# Substitutions in a minibinder for an aphid zinc finger protein

The target is Zinc finger MYM-type protein 5-like from Sipha flava.

Target sequence: MYGHPTADIKLEMTNISDLVSDIIFNKYKIRDPYYWPEKISNSFREYCTQKGPEFFQNKNDDFKQSARLYDHKRLFTASMFKRTLPNGEIGDRKWVMYSIKQGSIYCFMCKLFSSRLNSLFVSKGFDNWKKYEKLS

Starting binder sequence: QKKKKKKKISEEKIAELLIINFDKLDTVPDLHKGEENYDEIITNMVESFFKKVLELVDDEELKAFLRRFKKNLIKWYLSPQ

In silico complex, binder last:
Amino acid sequence: MYGHPTADIKLEMTNISDLVSDIIFNKYKIRDPYYWPEKISNSFREYCTQKGPEFFQNKNDDFKQSARLYDHKRLFTASMFKRTLPNGEIGDRKWVMYSIKQGSIYCFMCKLFSSRLNSLFVSKGFDNWKKYEKLS
Amino acid sequence: QKKKKKKKISEEKIAELLIINFDKLDTVPDLHKGEENYDEIITNMVESFFKKVLELVDDEELKAFLRRFKKNLIKWYLSPQ
């Protein structure tokens, strides 16, 4: 019987890690479209539009979870958030939300305004990077 | 024997069409914000796009979704946020 817990105790690490995990999970969960509610309430829509689409894009990730091996190994890249506007300037694709959990992308407006659409951009996340290039 | 009418676009295809045309619509705020006719430009482009998409869809549930989506998209582009 322990009077004093041992089970790791490295514990310090575990206890703090558990608390930090909870805080980080809640923060990253809401930024990650994979974890959005299946049914989107009007309150959630309001929150998302007040935060804006960039809050959910996760542009600073390394995109390692996006690696897919279809015919060739392909992955999502930071440049896929960008496109050249008709006036020659570089614009941001505000609809693109990268999910770190899935390694795939969702459409901000599609998922927010029709969570019932049975599309990869709403449900599992789109991850066909070869086809993504053709969308442009 | 029954004949099924199978004239519907898959939901994947509709999402792809929406994304391509969102790319186009997403340029309008960056190119035209501050212009006197900005609200008209946004509304006309969104209406024109959805008119085309609604002509391609036979599924009433998808049509209802697309009409709601159109309204919300217009509101989103016209709001200050």

All structures and binding effects described here come from computed models of the complex, not from measurement.

1. When E to D at position 12, in the binder's first helix, is modeled, the complex is essentially unaffected. Aspartate keeps the negative charge on a shorter side chain. Neither version settles into a reliable pose on the target, and the starting design remains the running best.

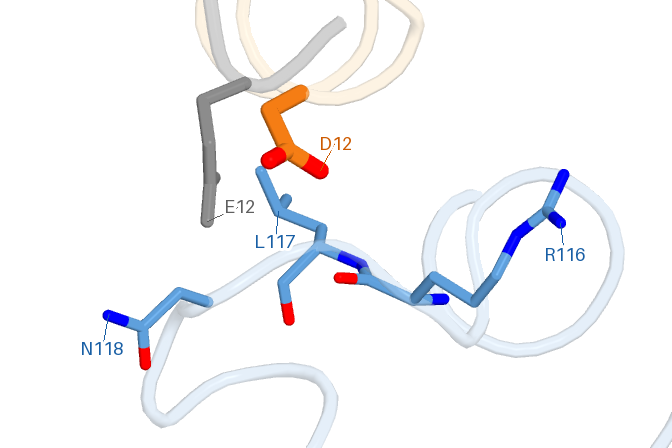
E to D at position 12 near target R116, L117 and N118, with the old binder overlaid on the new pose, the old side chain gray, the new one orange and target residues blue. In every panel, a dashed line is a polar contact in that particular model; a bond that most other predictions lack is treated as absent in the text.

2. The design with E to M at position 12 and E to V at position 61, in the third helix, looks like a step backward in prediction. Two acids become hydrophobic residues, but the pose stays uncertain and neither can be blamed individually.

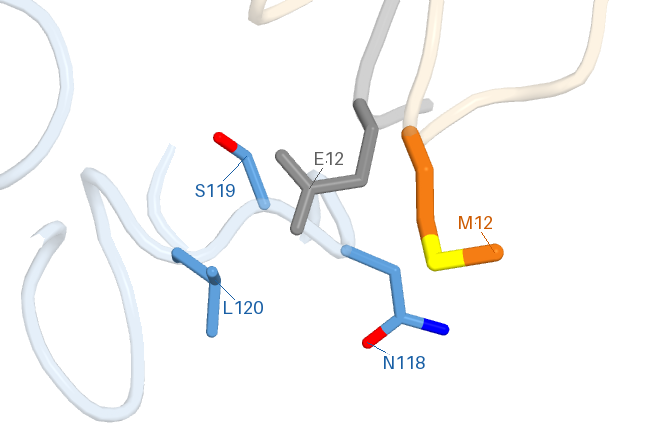
E to M at position 12, with target N118, S119 and L120.

3. For predicted binding, E to N at position 61 is about neutral. The uncharged amide grazes target R116, a marginal contact that brings no clear gain, and the substitution is not kept.

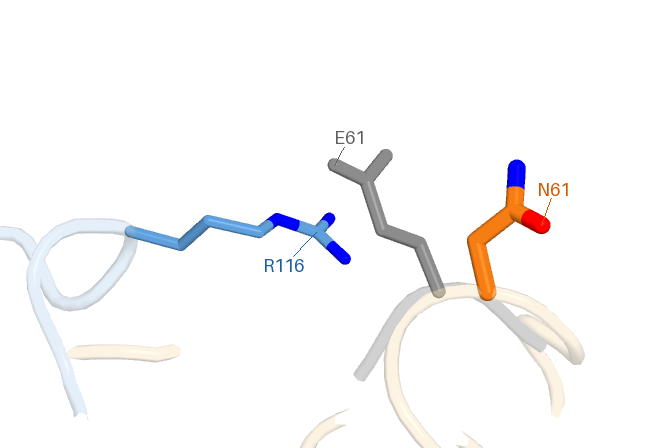
E to N at position 61 near target R116, with the old binder overlaid on the new pose.

4. Modeling E to L at position 11, in the first helix, destabilizes the complex. Leucine offers hydrophobic surface in place of a hydrogen-bonding carboxylate, but there is no dependable pose from which to explain the loss.

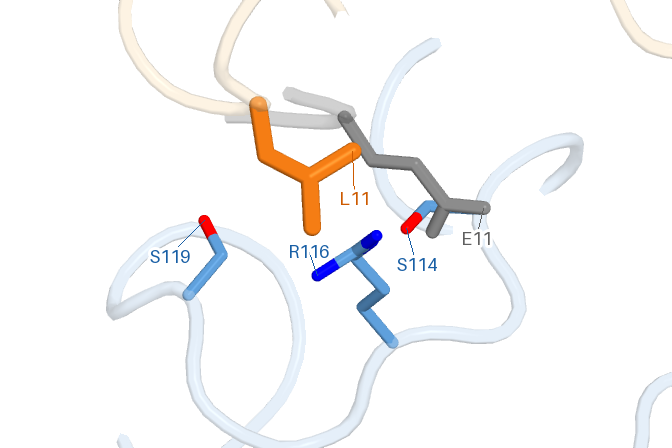
E to L at position 11, with target S114, R116 and S119.

5. The design with E to K at position 11 also looks like a setback in the model. Its placement is again uncertain. Since both a hydrophobic and a positive replacement fare worse, the glutamate itself may be useful.

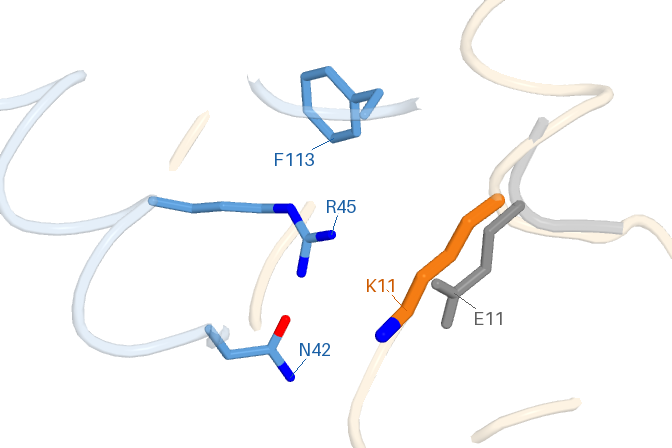
E to K at position 11, with target N42, R45 and F113.

6. For predicted binding, D to K at position 26 together with D to A at position 30 is detrimental. The pair shifts this stretch of the first helix toward positive charge. No trustworthy contacts emerge, and the two effects cannot be separated.

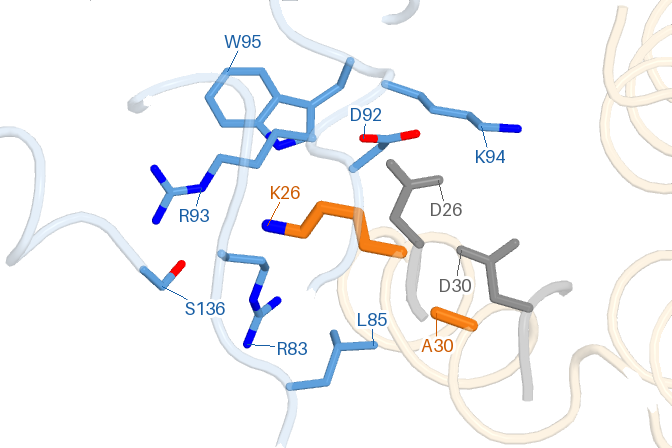
D to K at position 26 and D to A at position 30, with target R83, L85, R93, K94 and W95.

7. When I to A at position 19 and T to N at position 27 are modeled together, the complex is destabilized. The first helix loses a large hydrophobic side chain and exchanges a hydroxyl for an amide. With the pose still unresolved, the cause is unclear.

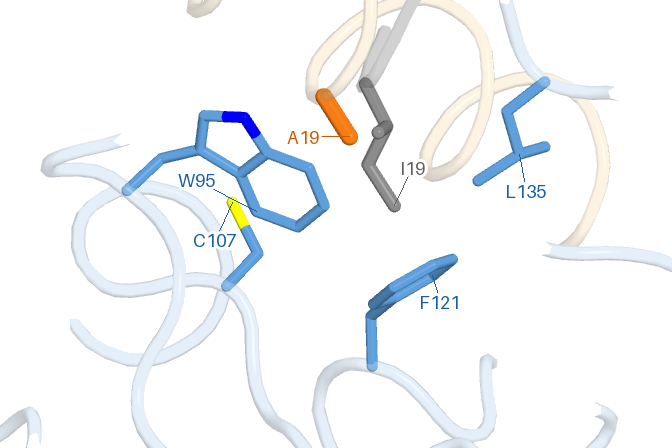
I to A at position 19, with target W95, C107, F121 and L135.

8. The design with A to Q at position 15 and F to T at position 22 looks like a loss in prediction. Both make the first helix more polar, one adding bulk and the other removing an aromatic ring. No reliable pose shows which matters, and the starting design still stands.

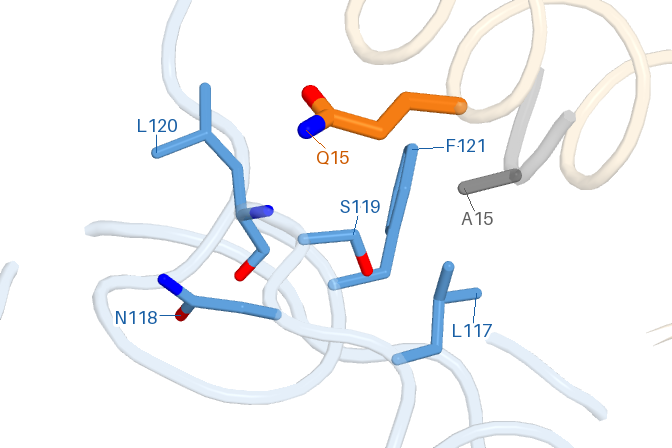
A to Q at position 15, with target L117, N118, S119, L120 and F121.

9. For predicted binding, N to K at position 72, in the third helix, is beneficial. The binder now takes a well-defined pose, with its K72 lying against target F113. The long hydrocarbon stem of lysine can cover an aromatic ring better than asparagine can, which may outweigh repulsion from the nearby target R45. This design becomes the running best.

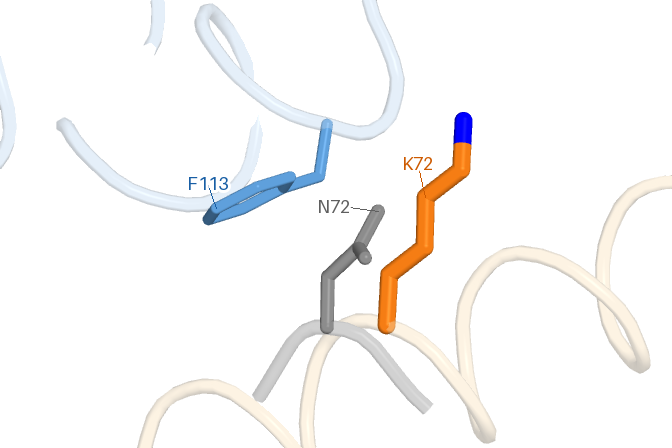
N to K at position 72, with target F113.

10. Modeling E to T at position 16 with L to M at position 31, both in the first helix, destabilizes the complex. In the running best, binder E16 forms a salt bridge with target K131 and touches target L135, while binder L31 rests on target P86 and N87. The variant has no settled pose. Threonine cannot supply the salt bridge, a plausible cause, though the methionine may also contribute.

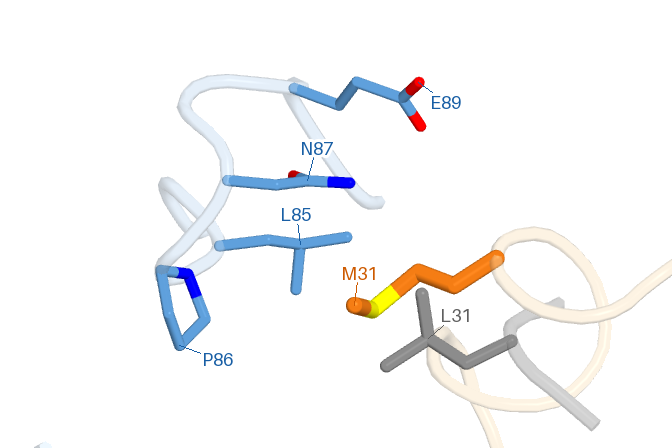
L to M at position 31, with target L85, P86, N87 and E89.

11. The design with E to A at position 11 and I to V at position 19 looks like a step backward in the model. Binder E11 lies against target L117 and N118 and hydrogen-bonds to the backbone of the latter, while binder I19 nestles among target W95, C107 and F121. Alanine cannot make that side-chain bond, and valine is one carbon shorter than isoleucine. Either change could explain why the pose becomes uncertain.

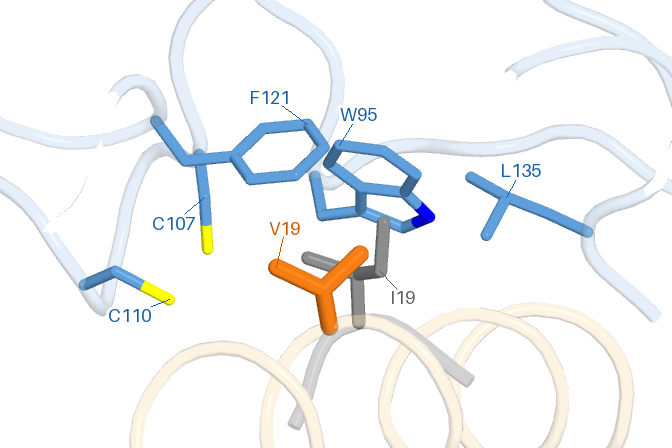
I to V at position 19, with target W95, C107, C110, F121 and L135.

12. For predicted binding, L to W at position 62, in the third helix, is detrimental. The leucine has no consistent contact with the target, yet the defined pose disappears with tryptophan. The contacts do not explain this, although the bulky ring might disturb the binder's own packing.

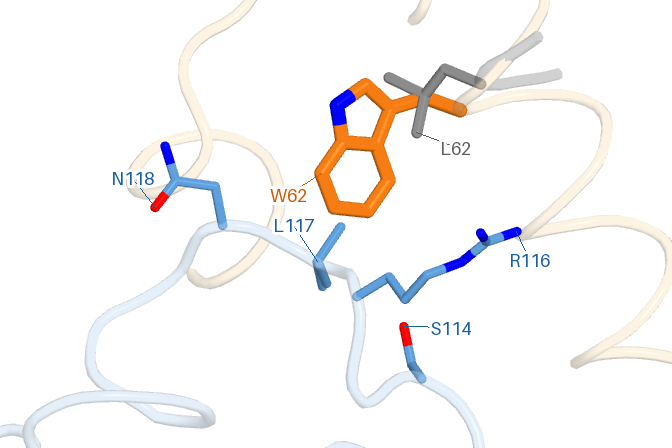
L to W at position 62 near target S114, R116, L117 and N118, with the variant overlaid on the earlier pose.

13. When I to H at position 19 is modeled, the complex is destabilized. The isoleucine's contacts with target W95, C107 and F121 give way to an uncertain pose. A flat, polar imidazole is probably a poor match for this hydrophobic patch. The design carrying only K72 remains the running best.

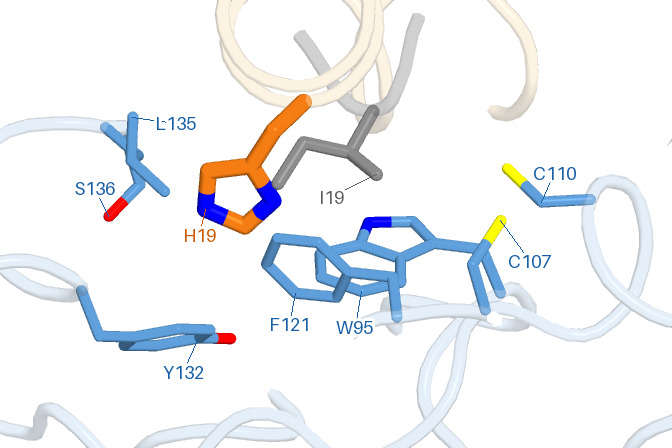
I to H at position 19 near target W95, C107, C110 and F121, with the variant overlaid on the earlier pose.

14. The design with T to N at position 27 and F to T at position 65 looks like a large improvement in prediction. Binder N27 rests on target L85, as the threonine does before it. In the third helix, binder F65 lies against target S114, whereas T65 only brushes target S114 and R116. Binder L18 also loses its contact with target C110. These changes do not readily explain the gain. Removing a large ring beside polar target residues may let the helices seat better, but neither substitution is tested alone. Both join the running best.

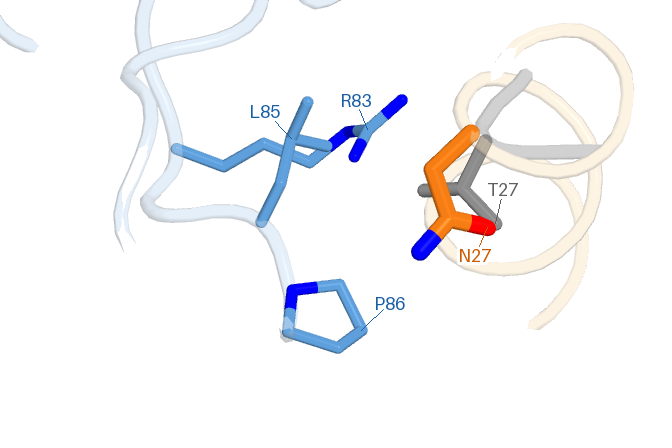
T to N at position 27, with target R83, L85 and P86.

15. For predicted binding, W to Y at position 76, in the third helix, is beneficial. The tryptophan contacts target P53, F108, M109 and F113. Tyrosine keeps both phenylalanines, gives up the proline and methionine, and reaches target T49. The smaller ring may fit this surface more comfortably while preserving aromatic packing. The substitution is carried forward.

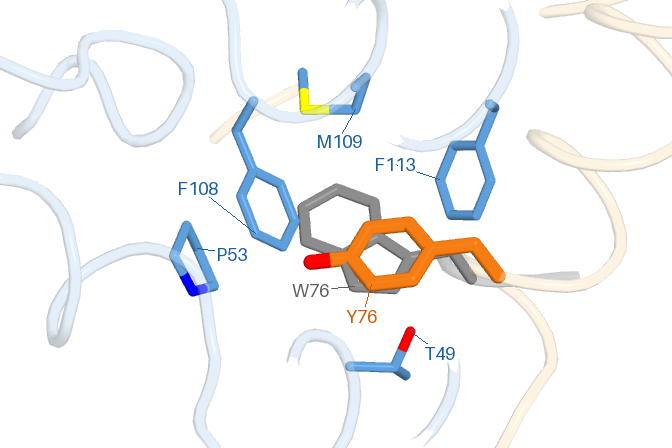
W to Y at position 76, with target T49, P53, F108, M109 and F113.

16. When I to A at position 19 is modeled on its own, the complex is strongly destabilized. Alanine still touches target W95 and forms a hydrogen bond to it through the binder backbone, but no longer reaches target C107 or F121. Binder Y76 gains contact with target M109, which does not make up the loss. Together with the histidine and valine designs, this suggests that the patch needs a hydrophobic side chain large enough to fill it. Isoleucine is retained.

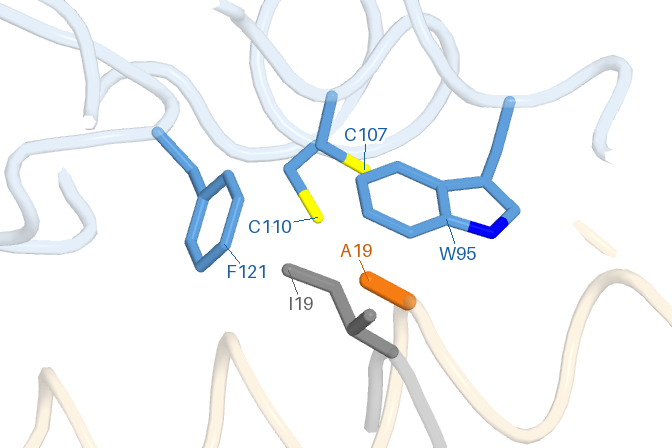
I to A at position 19, with target W95, C107, C110 and F121.

The best design overall is design 15, whose predicted binding is far better than that of the starting design and whose modeled interface is well defined. It carries T to N at position 27, F to T at position 65, N to K at position 72 and W to Y at position 76.

Final binder sequence: QKKKKKKKISEEKIAELLIINFDKLDNVPDLHKGEENYDEIITNMVESFFKKVLELVDDEELKATLRRFKKKLIKYYLSPQ

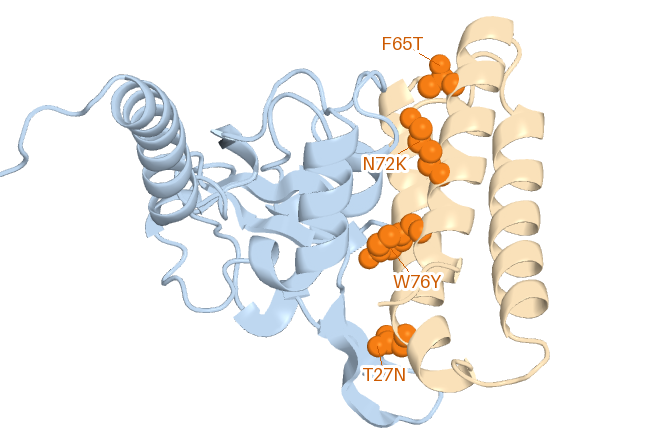
The final complex, with the target pale blue, the binder pale orange and the side chains that differ from the start shown as orange spheres.

The predictions favor a binder that covers the target's hydrophobic surface with two helices. On the first, I19 fills the patch at target W95, C107 and F121, and F22 lies against target W95, C107, M109 and C110. On the third, F69, L73 and the stem of K72 gather around target F113, while Y76 meets target T49, F108 and F113. These positions appear to need substantial nonpolar surface of the right size, with tyrosine preferred to tryptophan at position 76.

Around this core, the models favor acidic side chains on the first helix. Binder E16, D23 and D30 form salt bridges with target K131, R93 and K94, respectively. Binder E11, E12 and D26 hydrogen-bond to the target backbone at N118, L120 and K94 and W95, in that order, so the acids serve as acceptors as well as charges. Their individual importance is less certain, since most are changed only in pairs or before a pose is established, and D23 is never varied. Asparagine at position 27 and threonine at position 65 are favored as a pair.

The predictions argue against a small or polar residue at binder position 19, leucine or lysine at position 11, tryptophan at position 62, and stripping acids from the first helix. Binder R68 and K72 sit near the like charges of target R116 and R45, an arrangement that the models tolerate but that is not shown to help.